Researcher: The target is a nuclear transport factor 2 family protein from Mesorhizobium.

Target sequence: MSQTDEGLISAAVERYILAMSVADEEGLRSIFHPSASVIGNYQNAVEWLSVDAYVGEVLGAGLPPNHGPSWTISLIDVTNDAGIVKIENEFGSMKFTDYLSLLKISGEWKIVSKLYHLHQ

Starting minibinder: SVLEVLIGRMEKILELFYKEPYESRWIMPSSLRKMKEAYEEAGGSEKEVLEEAIKKLERAMKEEEENPEKAYELLEEILEDLRKELEREQQ

Predicted structure:
């Protein structure tokens, strides 16, 4: 029995969150499409990062405290090979709402965009 | 102004440095990118101050894990230098 696409996307989200929680470069690069963007308002400016820049910032920030991330998927919506996910998550004391766009490529779901809001 | 934005970021980095170090570390590369953008548009003494701020921030980011006290001192120097340049520009 094959997994549902919602189940596959949920698993990809978990891999993303866990890679973030241990600053795992290889893990992040396996989930993000190399042309993906990470976009949001950060510290009073628009940030529009490539995957390379984003991964560099994750590595530079190092390990979040307590290595036990908290996340909740509030929406998954899939149409054939395209999907979106809304996530509420935390790393350290920072709380984010993430909107992920994903594309199924060669049987694997890849993140092609992360749009985030950092809660104050 | 861009100096006011950068000063605010340095103040936040320093405020969080010991009590919320993970959050503080996330602000550093975003600030470095903003400094580099400002450097490209700047001239005169502002450009020189930003060039030194970039070097100090890069060093502070490199030193932070092994030598947090040195990193903190470098971050304080950046803030002081930016404040002095802002005061100069506002007279």
């Amino acid at each position: 029995m094959s997994q549902t696409d919602e189940g596959l996307i949920s698993a990809a989200v978990e891999r993303y969150i866990l890679a973030m929680s241990v600053a795992d470069e290889e893990g992040l690069r396996s989930i993000f499409h190399p042309s993906a963007s990470v976009i949001g308002n950060y510290q009073n400016a628009v940030e529009w990062l490539s995957v390379d820049a984003y991964v560099g910032e994750v590595l530079g920030a190092g390990l979040p405290p307590n290595h036990g991330p908290s996340w909740t998927i509030s929406l998954i919506d899939v149409t054939n090979d395209a999907g979106i996910v809304k996530i509420e998550n935390e790393f350290g004391s920072m709380k984010f709402t993430d909107y992920l766009s994903l594309l199924k490529i060669s049987g694997e779901w890849k993140i092609v965009s992360k749009l985030y809001h950092l809660h104050q | 102004s861009v100096l006011e934005v950068l000063i605010g970021r340095m103040e936040k980095i320093l405020e969080l440095f010991y009590k919320e170090p993970y959050e503080s570390r996330w602000i550093m590369p975003s600030s470095l990118r903003k400094m580099k953008e400002a450097y490209e548009e700047a001239g005169g003494s502002e450009k020189e101050v930003l060039e030194e701020a970039i070097k100090k921030l890069e060093r502070a980011m490199k030193e932070e894990e092994e030598n947090p006290e040195k990193a903190y001192e470098l971050l304080e120097e950046i803030l002081e230098d930016l404040r002095k340049e802002l005061e100069r520009e506002q007279q």

Modeller: All structures and effects here come from comparing predicted complexes, and none is measured.

Researcher: What happens with Y22→L and R33→M in the binder?

Modeller: Predicted binding is much weaker. Y22, on helix 2, originally lies against the target's A61 to P65 stretch, F91 and M94, while R33 forms salt bridges with target E47 and E57. The variant has no reliable placement on the target. Losing the ring, the charge or both could be responsible.

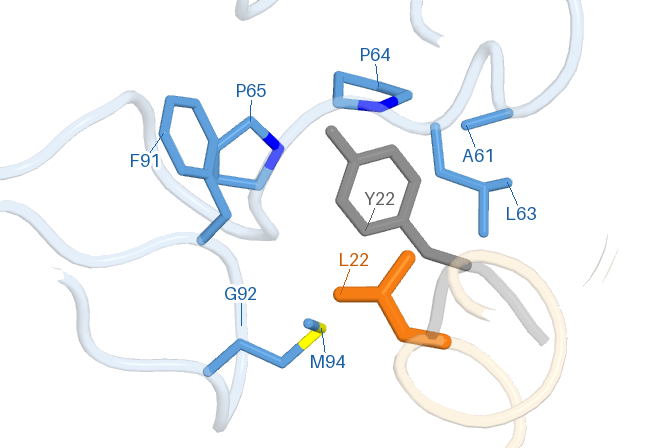
Y22→L, with the old side chain gray, the new one orange and target residues, including P64, P65 and M94, blue. Each close-up shows one of several predicted models, with close polar atoms joined by dashes; the description keeps to bonds found in a majority of the models.

Researcher: And W26→F?

Modeller: Predicted binding is about the same. On helix 2, tryptophan touches target M20, Y54, E57, V58, A61 and M94. Phenylalanine keeps the last two and rests against target Y42, retaining a backbone hydrogen bond to it. A smaller ring seems sufficient, but the starting design remains the current lead.

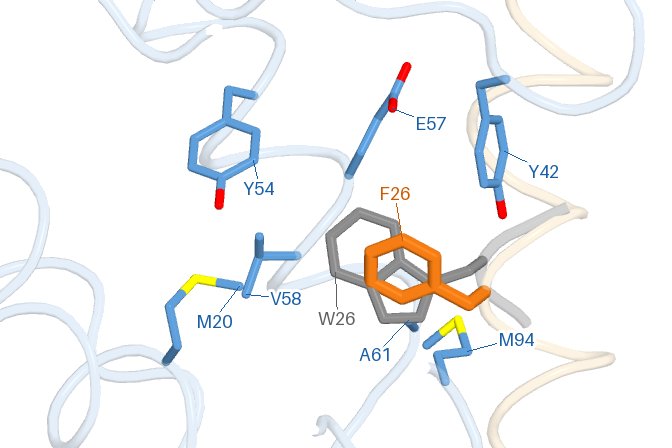
W26→F beside target Y42, V58, A61 and M94.

Researcher: What about P29→A?

Modeller: That is expected to help, and the variant becomes the current lead. Alanine keeps proline's contact with target E57 and adds G60, which binder M61 now touches too. Proline tends to distort helices, so alanine may let helix 2 settle better against the target's helix.

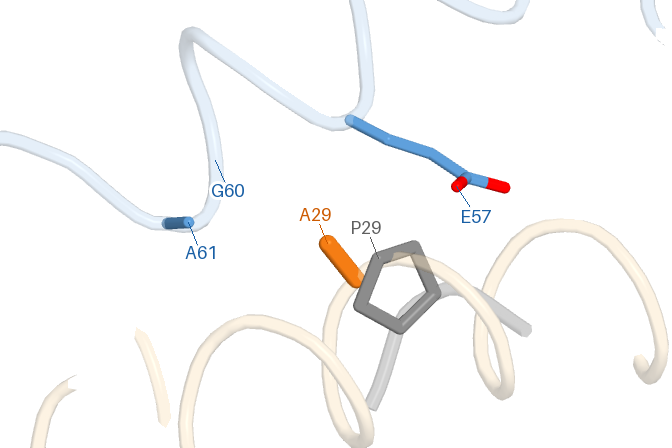
P29→A near target E57, G60 and A61.

Researcher: With A29 in place, what do Y22→T and E23→L do?

Modeller: The predicted effect is strongly negative. In the current lead, Y22 covers the target's L63 to P65 loop, and both residues touch target M94. The new complex is too uncertain to describe. Threonine may be too small to replace the ring, though the two substitutions cannot be separated.

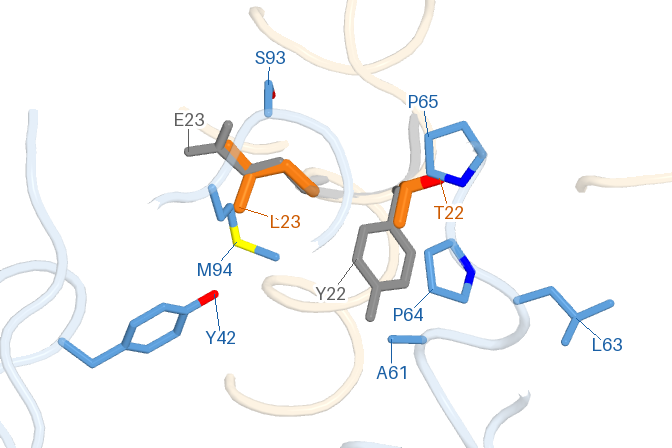
Y22→T and E23→L overlaid on the earlier design's pose, near target P64, S93 and M94.

Researcher: How does M61→R fare?

Modeller: It makes no appreciable difference to predicted binding. Methionine on helix 3 rests against target G60, which arginine only grazes. That contact appears peripheral, and M61 stays.

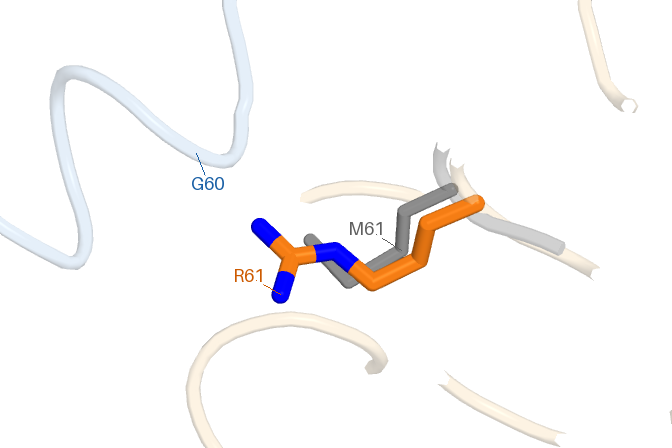
M61→R beside target G60.

Researcher: And Y22→F?

Modeller: The predicted effect is neutral, so tyrosine stays. Phenylalanine meets the same target residues: A61, L63, P64, P65, F91 and M94. This suggests that the hydroxyl is dispensable and the ring does the work, offering a flat face to prolines and other nonpolar side chains.

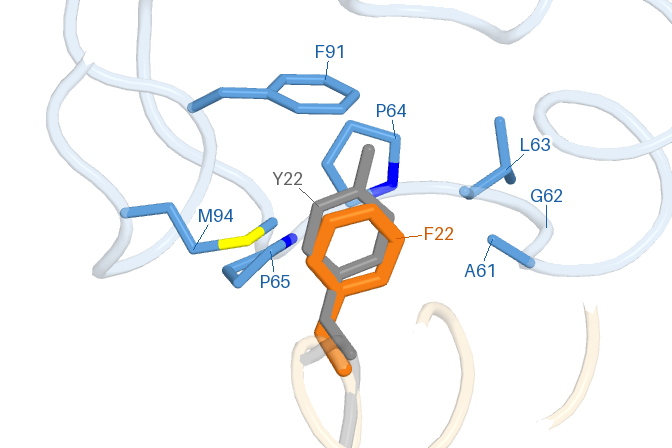
Y22→F among target L63, P64, P65, F91 and M94.

Researcher: What if W26→F comes with Y39→L?

Modeller: This variant is predicted to bind more tightly, and both substitutions join A29 in the current lead. F26 keeps target V58, A61 and M94 but loses E57. Position 39, further along helix 2, has no lasting target contact before or after. Elsewhere, binder E23 gains a hydrogen bond to target S93, and binder K34 a salt bridge to target E47. The helix may sit differently, but W26→F appears alone only before P29→A, so neither substitution can take sole credit.

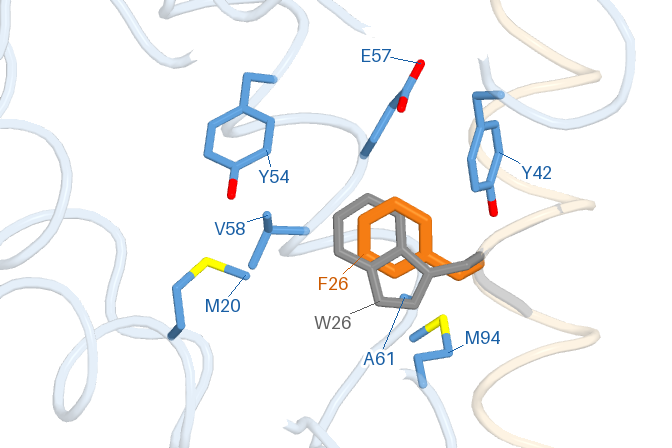
W26→F near target E57, V58, A61 and M94.

Researcher: From there, what does R9→Q do?

Modeller: It is expected to hurt badly. From helix 1, arginine hydrogen-bonds to the backbone of target Y42 and Q43, lies against Q43 and forms a salt bridge with E47. Glutamine keeps only the packing against Q43, probably lacking the reach and charge for the rest.

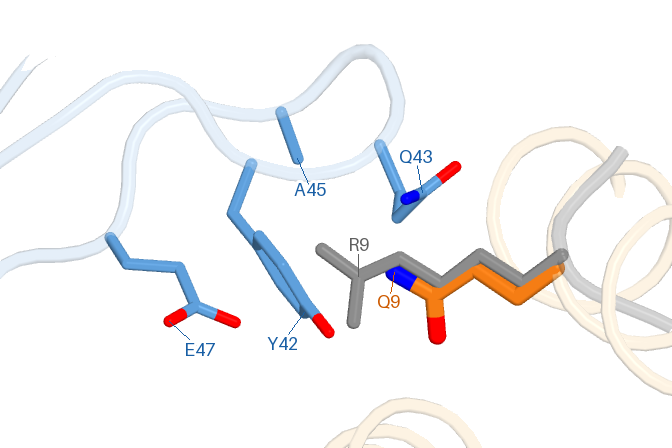
R9→Q beside target Y42, Q43 and E47.

Researcher: How about V5→L with A29→S?

Modeller: Predicted binding holds level, and neither is kept. On helix 1, leucine settles against target N44 and A45, which valine only brushes. Serine preserves alanine's contacts with target E57 and G60 and adds a hydrogen bond to E57's backbone. The extra contacts bring no evident net benefit.

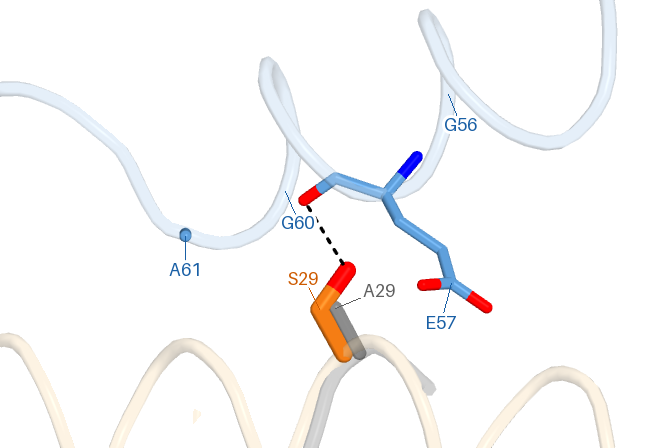
A29→S near target E57 and G60.

Researcher: What does Y22→L do alone?

Modeller: The variant is predicted to bind far more weakly. Leucine still touches target L63 and P64 but loses tyrosine's contacts with A61, P65 and M94. Since phenylalanine is tolerated, this patch seems to need the breadth of an aromatic ring as well as its nonpolar character.

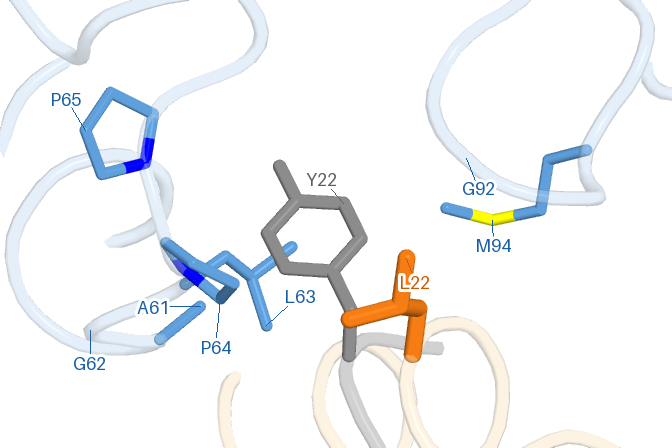
Y22→L among target A61, L63, P64, P65 and M94.

Researcher: And E20→D together with Y22→L?

Modeller: Predicted binding is again much weaker. In the binder's loop, aspartate preserves glutamate's hydrogen bond to target S93, while L22 again reaches only target L63 and P64. The missing ring is the likely cause, given its effect alone.

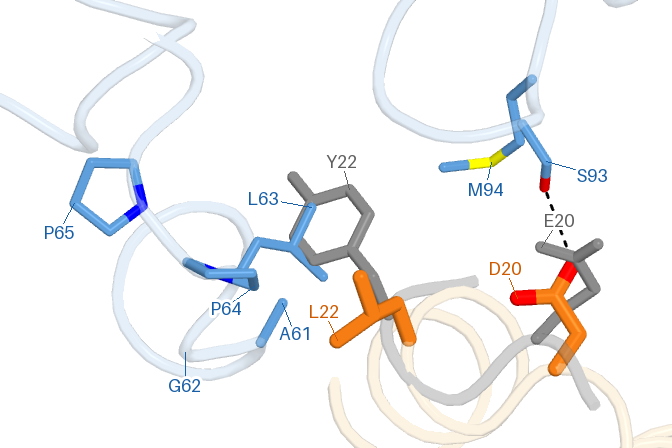
Y22→L and E20→D near target L63, P64 and S93.

Researcher: What about K34→I?

Modeller: The predicted effect is negative. Lysine on helix 2 pairs with target E47, whereas isoleucine finds no stable contact. Binder R9 also loses its salt bridge to E47. Binder S30 gains a hydrogen bond to that glutamate, apparently too little to replace the charged pairs.

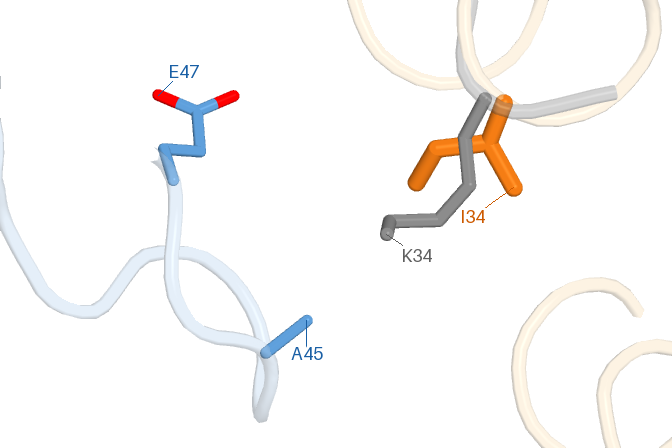
K34→I beside target A45 and E47.

Researcher: And K70→E with E76→K?

Modeller: Predicted binding is essentially unchanged, and the current lead stands. Both sit on helix 4 and make no persistent target contact with either charge, which probably explains the indifference.

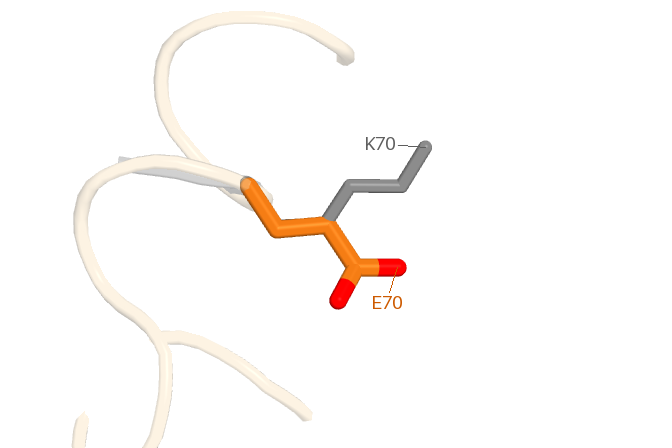
K70→E, with no target residue near enough to draw.

Researcher: What does R25→F do?

Modeller: Expect it to hurt substantially. Arginine on helix 2 touches target A61 and hydrogen-bonds to the backbone of G60. Phenylalanine keeps the A61 contact, but its side chain cannot donate that bond. Binder F26 and A29 also lose target V58 and E57, respectively, so arginine may help seat this stretch of helix.

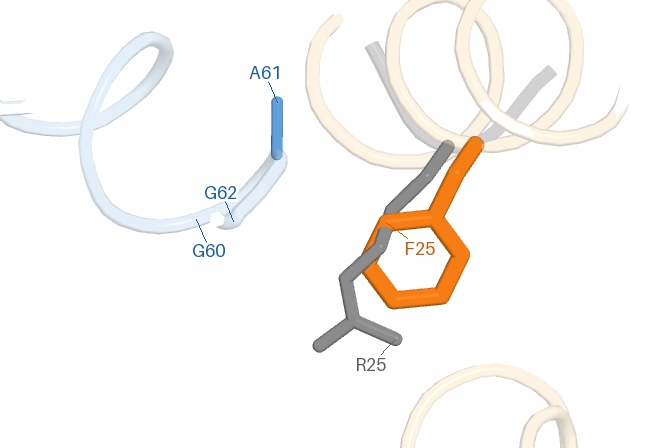
R25→F beside target G60, A61 and G62.

Researcher: How does E23→D compare?

Modeller: It is predicted to bind about equally well, so E23 stays. Glutamate hydrogen-bonds to target S93 and touches M94. The shorter aspartate gives up M94 but bonds to S93, including its backbone, while binder E20 loses its own bond to S93. These changes may offset each other.

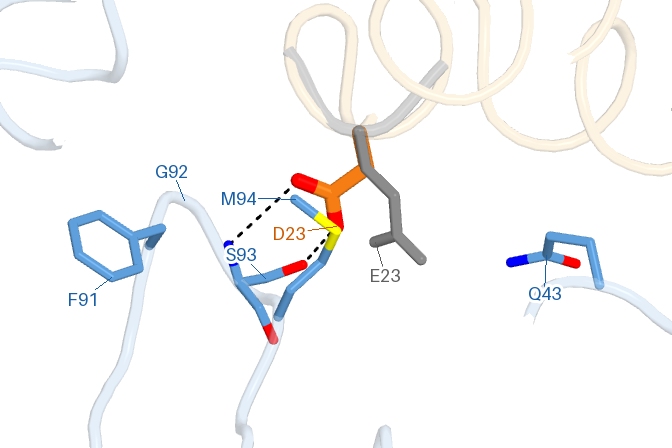
E23→D near target S93 and M94.

Researcher: What about R9→D with R33→K?

Modeller: The predicted effect is large and negative. Aspartate loses R9's hydrogen bonds and salt bridge, scarcely reaching target Q43. Lysine touches target A53 in place of R33's salt bridges to E47 and E57 and contact with L49. Keeping the charge at 33 does not keep its partners here, though the change at 9 could explain the drop by itself.

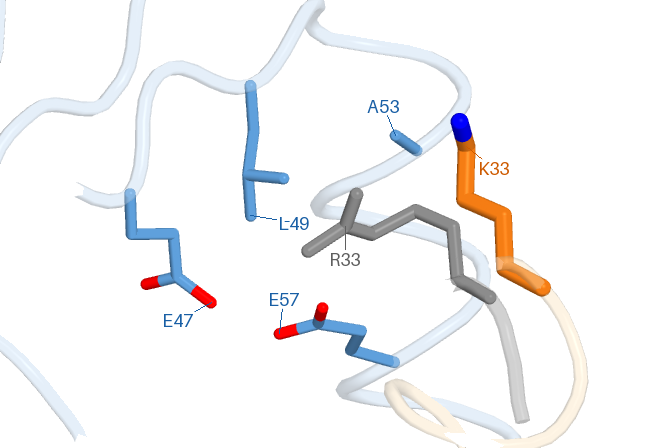
R33→K among target E47, L49, A53 and E57.

Researcher: And R9→E with K12→Q?

Modeller: Predicted binding is weaker. E9 has no sustained target contact, forfeiting arginine's links to target Y42, Q43 and E47. Nearby on helix 1, Q12 rests against target Q43, which lysine only skims. That might soften the loss compared with R9→Q, but the contacts do not settle why this drop is smaller.

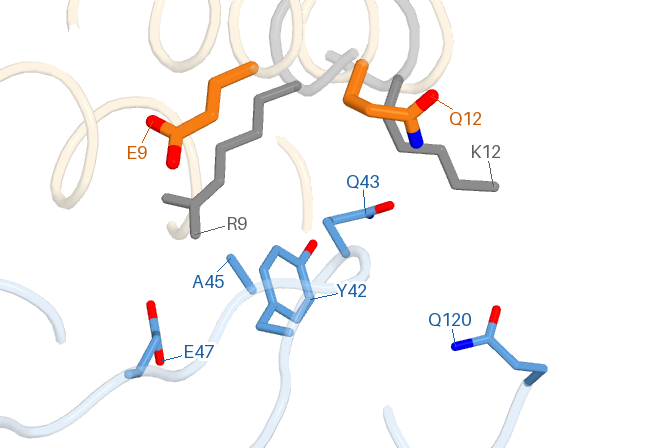
R9→E and K12→Q near target Y42, Q43 and E47.

Researcher: Which design comes out best overall?

Modeller: The one carrying P29→A, W26→F and Y39→L, which is predicted to bind much more tightly than the start, with a confidently modelled interface.

Final sequence: SVLEVLIGRMEKILELFYKEPYESRFIMASSLRKMKEALEEAGGSEKEVLEEAIKKLERAMKEEEENPEKAYELLEEILEDLRKELEREQQ

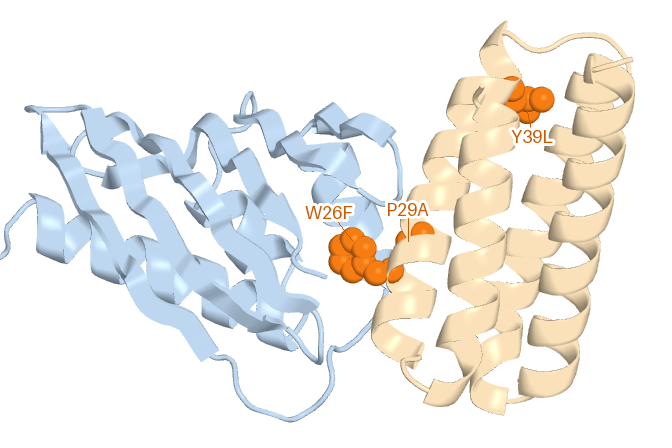
The final complex, with the target pale blue, the binder pale orange and side chains that differ from the start as orange spheres.

Researcher: What does this target want from a binder?

Modeller: The predictions favor aromatic packing from helix 2, flanked by polar anchors. Binder position 22 needs a ring, tyrosine or phenylalanine, against the target's L63 to P65 loop and M94. Position 26 accepts tryptophan or phenylalanine beside target A61 and M94, and the best design pairs F26 with L39. A small residue at 29, alanine or serine, suits target E57 and G60.

They also favor arginine at binder positions 9 and 25, reaching the target backbone at Y42 and Q43 and around G60, respectively. Binder R9, R33 and K34 surround target E47 with positive charge, although R33's own contribution is never isolated. Acidic side chains at 20 and 23 supply hydrogen bonds to target S93.

On these predictions, avoid leucine or threonine at 22, proline at 29, neutral or acidic replacements for R9, and hydrophobic replacements for R25 or K34. Substitutions at the edge of the interface or away from it, such as those at 61, 70 and 76, are expected to offer little.